Engineer: The target is Mth938-like domain-containing protein, and the site poses a mixed problem. Greasy side chains on strands and loops sit beside a helix carrying arginines, a glutamate and a histidine. One antibody has to bury the first group and still suit the charges and polar groups of the second. Here are the sequences, with residues numbered sequentially along each chain.

Target: MAVPKIDSYHFGMIVIDGRPYLRDVIIYPDRVEGKWWREEGHSVAPADVWEVLQSPPEVLVIGQGSAGRMEVPDETRQRLRQAGIEVIAEPTARACETYHRLCEKRRVVAALHLTC

Starting antibody, heavy-chain then light-chain: VH: EVQLVESGGGLVQPGGSLRLSCAASGFTFELWIMHWVRQAPGKGLEWVAGILPFLEETYYADSVKGRFTISADTSKNTAYLQMNSLRAEDTAVYYCAREHPFSPGAMDYWGQGTLVTVSS VL: DIQMTQSPSSLSASVGDRVTITCRASQDIGDSLAWYQQKPGKAPKLLISWADILESGVPSRFSGSGSGTDFTLTISSLQPEDFATYYCQQVYAIPFTFGQGTKVEIK

Here is the predicted structure of the unmutated complex.
Amino acid sequence: MAVPKIDSYHFGMIVIDGRPYLRDVIIYPDRVEGKWWREEGHSVAPADVWEVLQSPPEVLVIGQGSAGRMEVPDETRQRLRQAGIEVIAEPTARACETYHRLCEKRRVVAALHLTC
Amino acid sequence: EVQLVESGGGLVQPGGSLRLSCAASGFTFELWIMHWVRQAPGKGLEWVAGILPFLEETYYADSVKGRFTISADTSKNTAYLQMNSLRAEDTAVYYCAREHPFSPGAMDYWGQGTLVTVSS
Amino acid sequence: DIQMTQSPSSLSASVGDRVTITCRASQDIGDSLAWYQQKPGKAPKLLISWADILESGVPSRFSGSGSGTDFTLTISSLQPEDFATYYCQQVYAIPFTFGQGTKVEIK
């Protein structure tokens, strides 16, 4: 099965396998969730990555928004580390590049905030 | 095999108008940001305008705001630059370029350019 | 507007030389910097994005470095086909501004 491929990212829009998404996404190895919602818009709580914690990848790439303002609190990082997940948190354009490099080499999930 | 082909350049008097076209192929045109960049003879590069057709977003340099209009016809995979109230300092080779997929603002494919000469 | 200042404006070098071109931004732009090569009568060609990521198909003798306000393009061993003018471009904020260019000539 081919993993999802990010074609491009622009502020407020990501194109994955030819399809545009205008809301935050999670890219799993076998599907794209086009409605990644968080209780706090600029913070990632453990509940916001619940499915990731239930089926741990090798790497979780987190796109922190265009300016990198979305926080990944220590509690969330600790829960992910305890599940054996390597976390890479970067501004979203950079995160897309990282996912592009890793997605065929390792089992990667990408959780991407598309705006500020 | 991304291709960008500009056309519509020529000689025009000050105060005149000209419309440039950029025909695009090899990618899903409406989902990509397209730019116009100009270069006066013997000079450096100056960003002019950008458009993302899918979201209907346009951007302009202050030097052309109010005089130039960027637009797109997605049925023809073509971007346009309508240039009005032309001045001698608008004389340049005009390039269209596609924005890089992962580096906002950087441009990975360029057309060959079309020359606009504004002279009395 | 963010001003980009390149130096030198021109240089002469021999085949095989190491060439260094610098670019300075008028404010902190992080790593939002691209480098282009332009040969006479041709469109610019993107060499490097994100200050140090080499674009596909660009020879490995080209490299970029820097962040913040000071950036460098290096050609490790100049080749005859590297005669060109080189431009940096900030992509941190619109208007996306270019340096004034550095012309590289062979002695």

Analyst: One caution first: the structures and binding outcomes we discuss are all computed, and none has been measured in an experiment.

Engineer: Then take the first candidate, heavy-chain L55R + F102L with light-chain I53T. What do the old residues touch?

Analyst: Heavy-chain L55, in CDR-H2, packs against target M13 and L22. Heavy-chain F102, in CDR-H3, sits among I6, D7, C96 and H100, and light-chain I53, in CDR-L2, lies against E97. With all three changed, predicted affinity falls sharply, so the starting design remains the current lead. The model finds no reliable placement, leaving no new contacts to read. Putting a charged arginine where leucine met greasy residues may contribute, but the mutations came together.

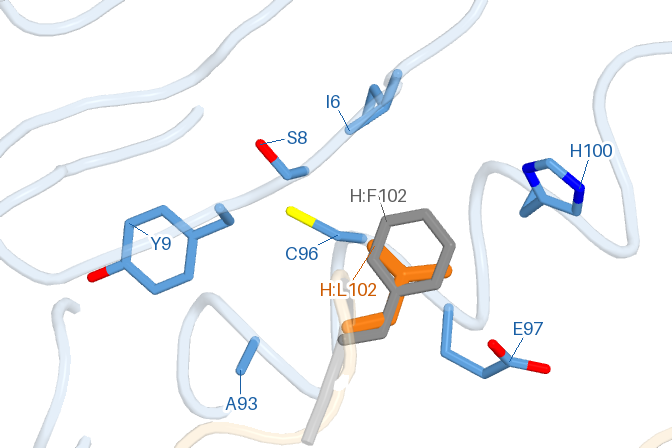
Heavy-chain F102L near target I6, S8, Y9, A93, C96, E97 and H100; old side chain gray, new one orange, target residues blue. Dashes in these pictures mark polar contacts in a single prediction; the description keeps to bonds found in a majority of the models.

Engineer: What about heavy-chain F54M + F102L with light-chain W50Y?

Analyst: Heavy-chain F54, in CDR-H2, covers target M13, P20 and L22; F102 has the contacts just described; light-chain W50, in CDR-L2, rests on A93. This candidate is predicted to bind far more weakly, and the current lead stands. Again the pose is unreliable. All three mutations remove aromatic surface or shrink it, a plausible but unseparated cause.

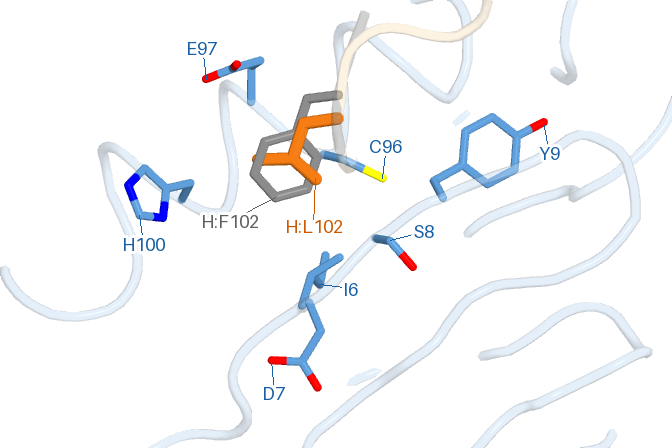
Heavy-chain F102L with target I6, D7, S8, Y9, C96, E97 and H100.

Engineer: Now heavy-chain L31F + E57N with light-chain D31G. That last one removes a charge.

Analyst: It does: light-chain D31, in CDR-L1, forms a salt bridge with target R94. Heavy-chain L31, in CDR-H1, packs on V15 and P20, while heavy-chain E57, in CDR-H2, has no steady contact. The candidate ranks better and becomes the current lead. F31 keeps both contacts, adds M13, and its backbone hydrogen-bonds to H10. Neither N57 nor G31 makes a steady contact. Phenylalanine's larger surface probably helps, apparently enough to offset the lost salt bridge.

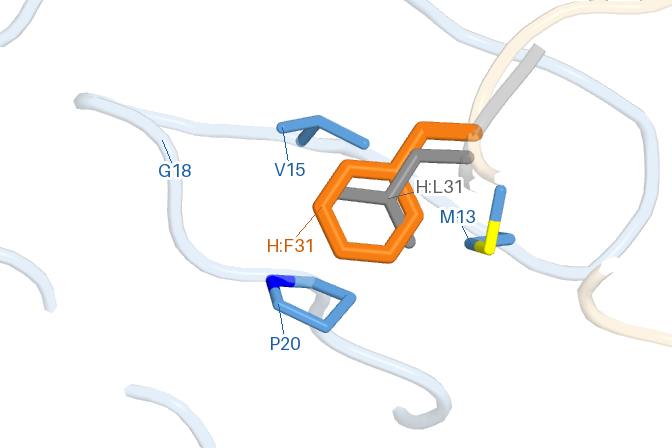
Heavy-chain L31F beside target M13, V15, G18 and P20.

Engineer: Suppose F31 goes back to leucine: heavy-chain F31L + L55F + F102N.

Analyst: That puts at stake F31's contacts with target H10, M13, V15 and P20, L55's with M13 and L22, and F102's, which in this lead are I6, C96, E97 and H100. Predicted affinity drops steeply, and the lead is unchanged. No dependable pose emerges. Asparagine is small and polar, so it likely fills F102's greasy pocket poorly, though the other two mutations cloud the picture.

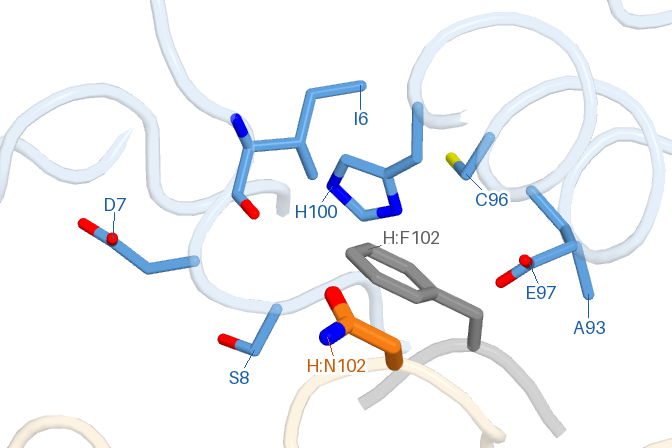
Heavy-chain F102N and target I6, D7, S8, A93, C96, E97 and H100.

Engineer: Tyrosine at least keeps the ring. How does heavy-chain L52V + F102Y with light-chain I53L do?

Analyst: Heavy-chain L52, in CDR-H2, packs on target H10 and M13; F102 and light-chain I53 hold the contacts already given. The combination is expected to reduce affinity greatly, so it is not carried forward. With no trustworthy pose, the cause stays open. Tyrosine's added hydroxyl may be unwelcome among F102's neighbors, but this candidate cannot isolate that.

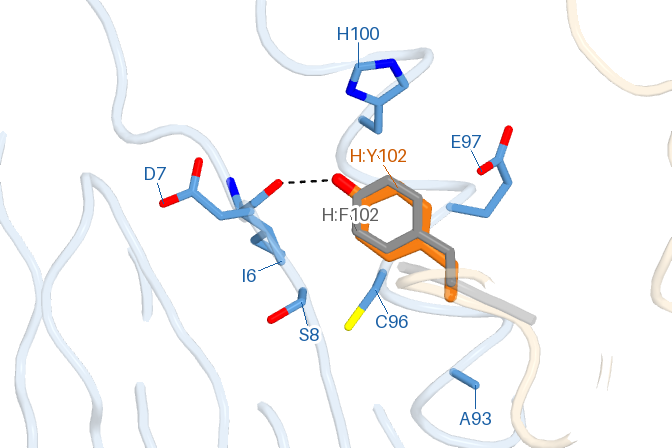
Heavy-chain F102Y with target I6, D7, S8, A93, C96, E97 and H100.

Engineer: Next, heavy-chain F31L + P101E with light-chain Y92F.

Analyst: F31 has its four target neighbors. Heavy-chain P101, in CDR-H3, packs on S8 and shares a backbone-to-backbone hydrogen bond with Y9. Light-chain Y92, in CDR-L3, has no steady contact. The candidate ranks worse, though not drastically, and the lead holds. L31 and E101 both retain their predecessors' listed contacts, and F92 still has none. The visible losses lie elsewhere: L52 leaves H10 and L55 leaves M13. Reduced greasy packing there may explain the decline, but not which mutation caused it.

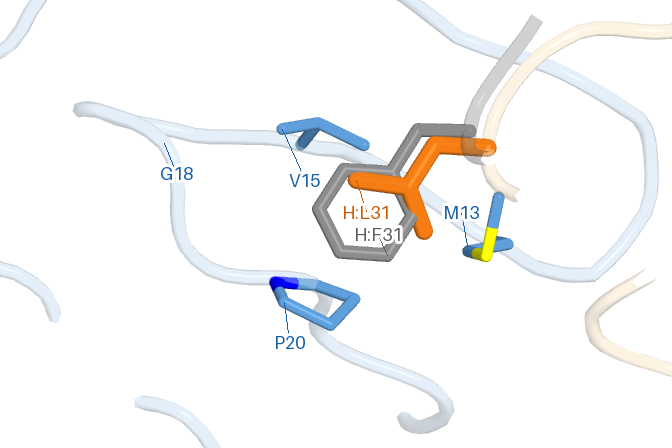
Heavy-chain F31L near target M13, V15, G18 and P20.

Engineer: And three light-chain mutations, Y92H + I94E + F96W?

Analyst: All three are in CDR-L3, and none of the old residues steadily touches the target. Predicted affinity rises, making this the current lead. Yet H92, E94 and W96 make no steady contact either, so the contacts do not explain the gain.

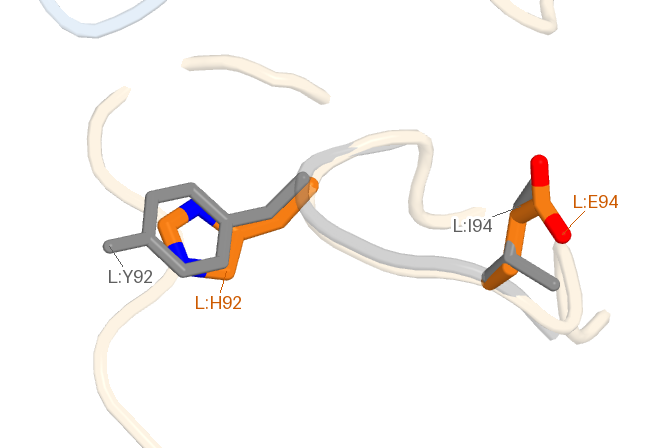
Light-chain Y92H and I94E, with no target residue close enough to be drawn.

Engineer: Let's return to CDR-H3: heavy-chain P101I + P104W, plus light-chain I53N.

Analyst: P101 has its S8 packing and Y9 backbone bond, heavy-chain P104 packs on target A93, and light-chain I53 on E97. This one ranks far worse, and the lead survives. The model settles on no reliable pose. Tryptophan is much bulkier than proline and may crowd the space near A93, but the blame cannot be divided.

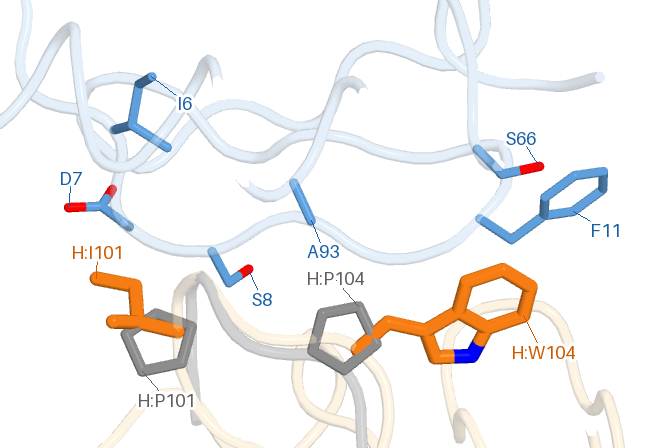
Heavy-chain P101I and P104W, with target I6, D7, S8, F11, S66 and A93.

Engineer: The helix has arginines, so acids look tempting. What of heavy-chain F54V with light-chain D52E + I53E?

Analyst: F54 now packs on target M13 and P20, light-chain D52 makes only marginal contact with R94, and I53 lies on E97. The candidate is predicted to bind much more weakly and is dropped. E53 does gain a salt bridge with R94, but its negative charge also sits close to E97. E52 remains marginal, V54 keeps only M13, and L55 loses M13 and L22. Lost greasy packing may outweigh the new salt bridge.

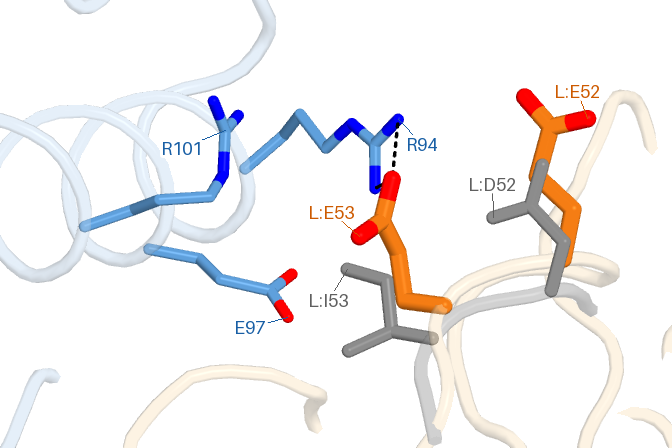
Light-chain I53E and D52E near target R94, E97 and R101.

Engineer: Try larger and smaller greasy residues together: heavy-chain L52I + L55W + F102L.

Analyst: L52 touches target H10 and M13, L55 touches M13 and L22, and F102 sits against I6, C96, E97 and H100. A large loss of affinity is predicted, and the lead remains. No pose is reliable enough to interpret. The changed shapes may disturb a close fit, even though every replacement is still greasy.

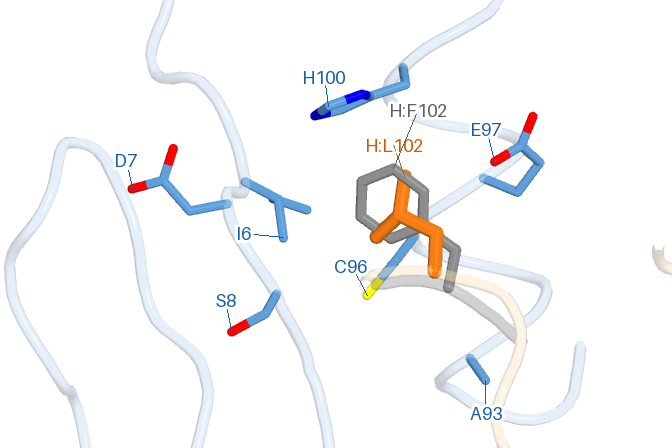
Heavy-chain F102L with target I6, D7, S8, A93, C96, E97 and H100.

Engineer: Then a simpler pair, heavy-chain F31L + F54L.

Analyst: In this lead, F31 packs on target V15 and P20 with its backbone bonded to H10; F54 packs on M13 and P20. Even this pair is expected to reduce affinity severely, so neither mutation is kept. L31 retains the packing but not the backbone bond, and L54 keeps only P20. L52 also loses H10, and L55 loses M13. Losing two aromatic rings probably weakens the greasy patch, with the shares unknown.

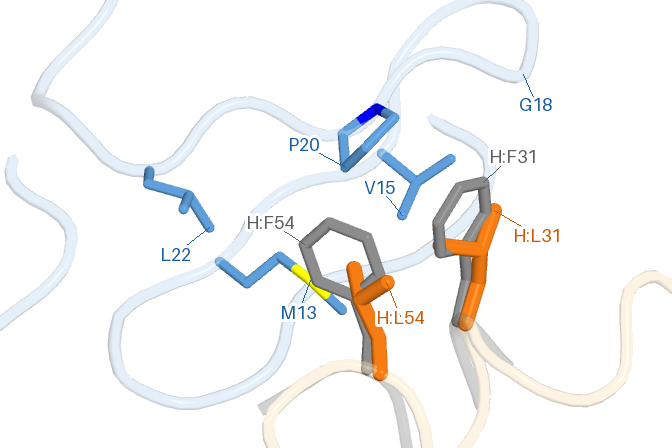
Heavy-chain F31L and F54L near target M13, V15, G18, P20 and L22.

Engineer: What about reversing a charge, with heavy-chain E99K and light-chain I53M?

Analyst: Heavy-chain E99, in CDR-H3, hydrogen-bonds to target H10, and light-chain I53 packs on E97. The pair is predicted to bind more tightly and becomes the current lead. K99 keeps the H10 bond, packs on that residue, and its side chain also bonds to the backbone of Y9. M53 reaches R94, E97 and R101, and light-chain W50 gains E97. Methionine's longer side chain likely helps it span the helix, but the two mutations are not separated.

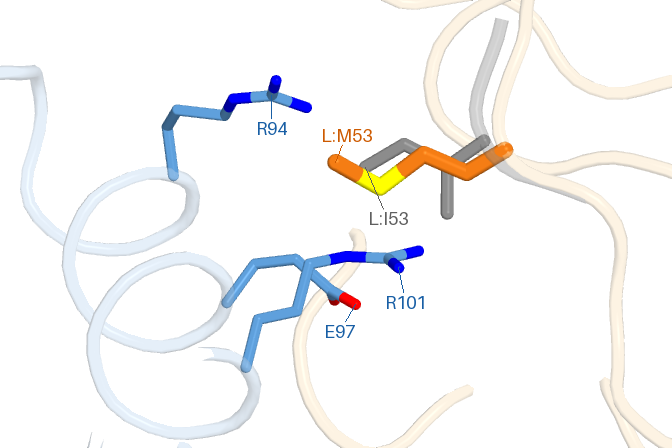
Light-chain I53M with target R94, E97 and R101.

Engineer: Methionine at another spot, then: heavy-chain L52M + H100F.

Analyst: L52 packs on target H10 and M13, while heavy-chain H100, in CDR-H3, makes only slight contact with E97. Predicted affinity falls steeply; the lead stays. M52 keeps both contacts, F100 packs on E97, and new contacts appear elsewhere. Against that, F54 loses P20, L55 loses L22 and K99 loses its H10 bond. Those losses may matter more, but the contacts alone don't settle it.

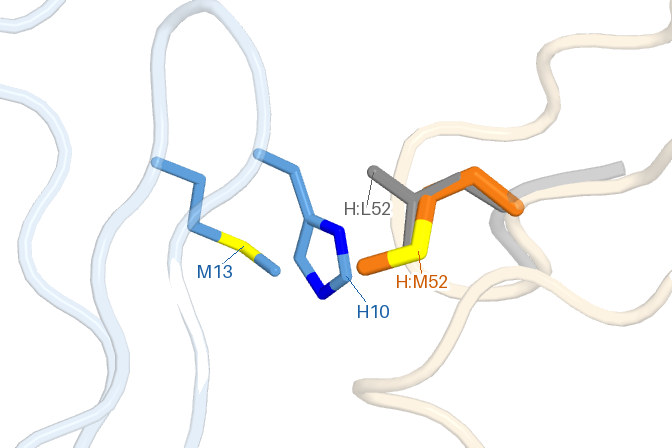
Heavy-chain L52M beside target H10 and M13.

Engineer: And heavy-chain K99D with light-chain M53I?

Analyst: K99 bonds to H10 and the Y9 backbone, and M53 spans target R94, E97 and R101. The candidate ranks worse, so the lead is kept. D99 retains H10 but not the Y9 bond; I53 keeps only E97, and W50 loses E97. The shorter side chains probably reach less of the target.

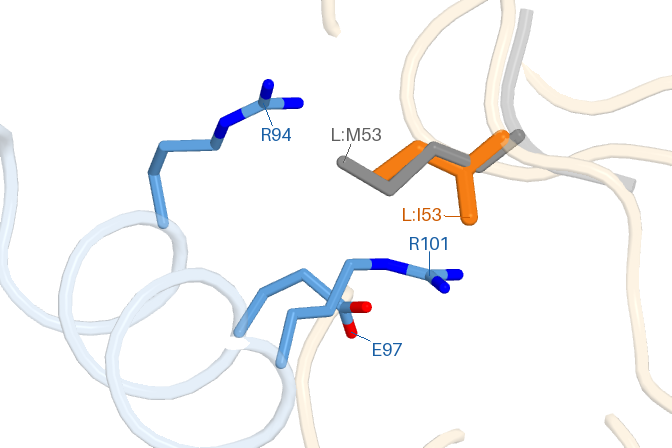
Light-chain M53I near target R94, E97 and R101.

Engineer: So which design stands at the end?

Analyst: The one carrying heavy-chain L31F + E57N + E99K and light-chain D31G + I53M + Y92H + I94E + F96W. It is predicted to bind far more tightly than the start.

Final antibody, heavy-chain then light-chain: VH: EVQLVESGGGLVQPGGSLRLSCAASGFTFEFWIMHWVRQAPGKGLEWVAGILPFLENTYYADSVKGRFTISADTSKNTAYLQMNSLRAEDTAVYYCARKHPFSPGAMDYWGQGTLVTVSS VL: DIQMTQSPSSLSASVGDRVTITCRASQDIGGSLAWYQQKPGKAPKLLISWADMLESGVPSRFSGSGSGTDFTLTISSLQPEDFATYYCQQVHAEPWTFGQGTKVEIK

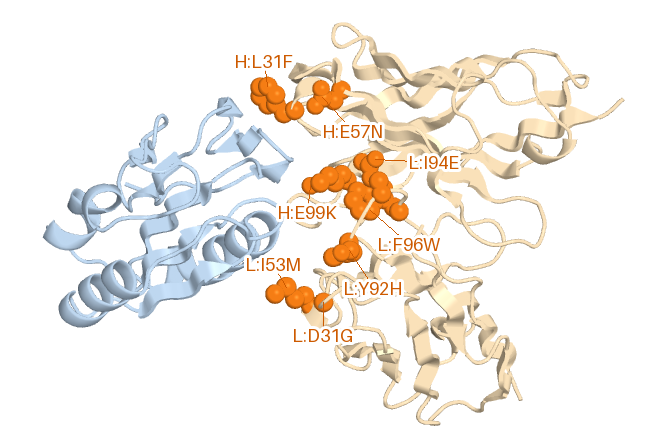
The whole final complex, target pale blue and binder pale orange, with side chains that differ from the start as orange spheres.

Engineer: What does this target want from a binder?

Analyst: The predictions favor a greasy heavy-chain surface over M13, V15, P20 and L22: phenylalanine at 31 and 54, leucine at 52 and 55. They also favor phenylalanine at heavy-chain 102, against I6 and the helix; leucine, asparagine and tyrosine there all appear in much weaker candidates. Keeping prolines at 101 and 104 looks prudent. Lysine at heavy-chain 99 suits H10 and the Y9 backbone, while light-chain W50 and a long, uncharged M53 suit the helix. Avoid trading greasy packing for charge: neither arginine at heavy-chain 55 nor glutamate at light-chain 53 appears in a favorable candidate. Every candidate combines mutations, so these are preferences for the set, not proven effects of single residues.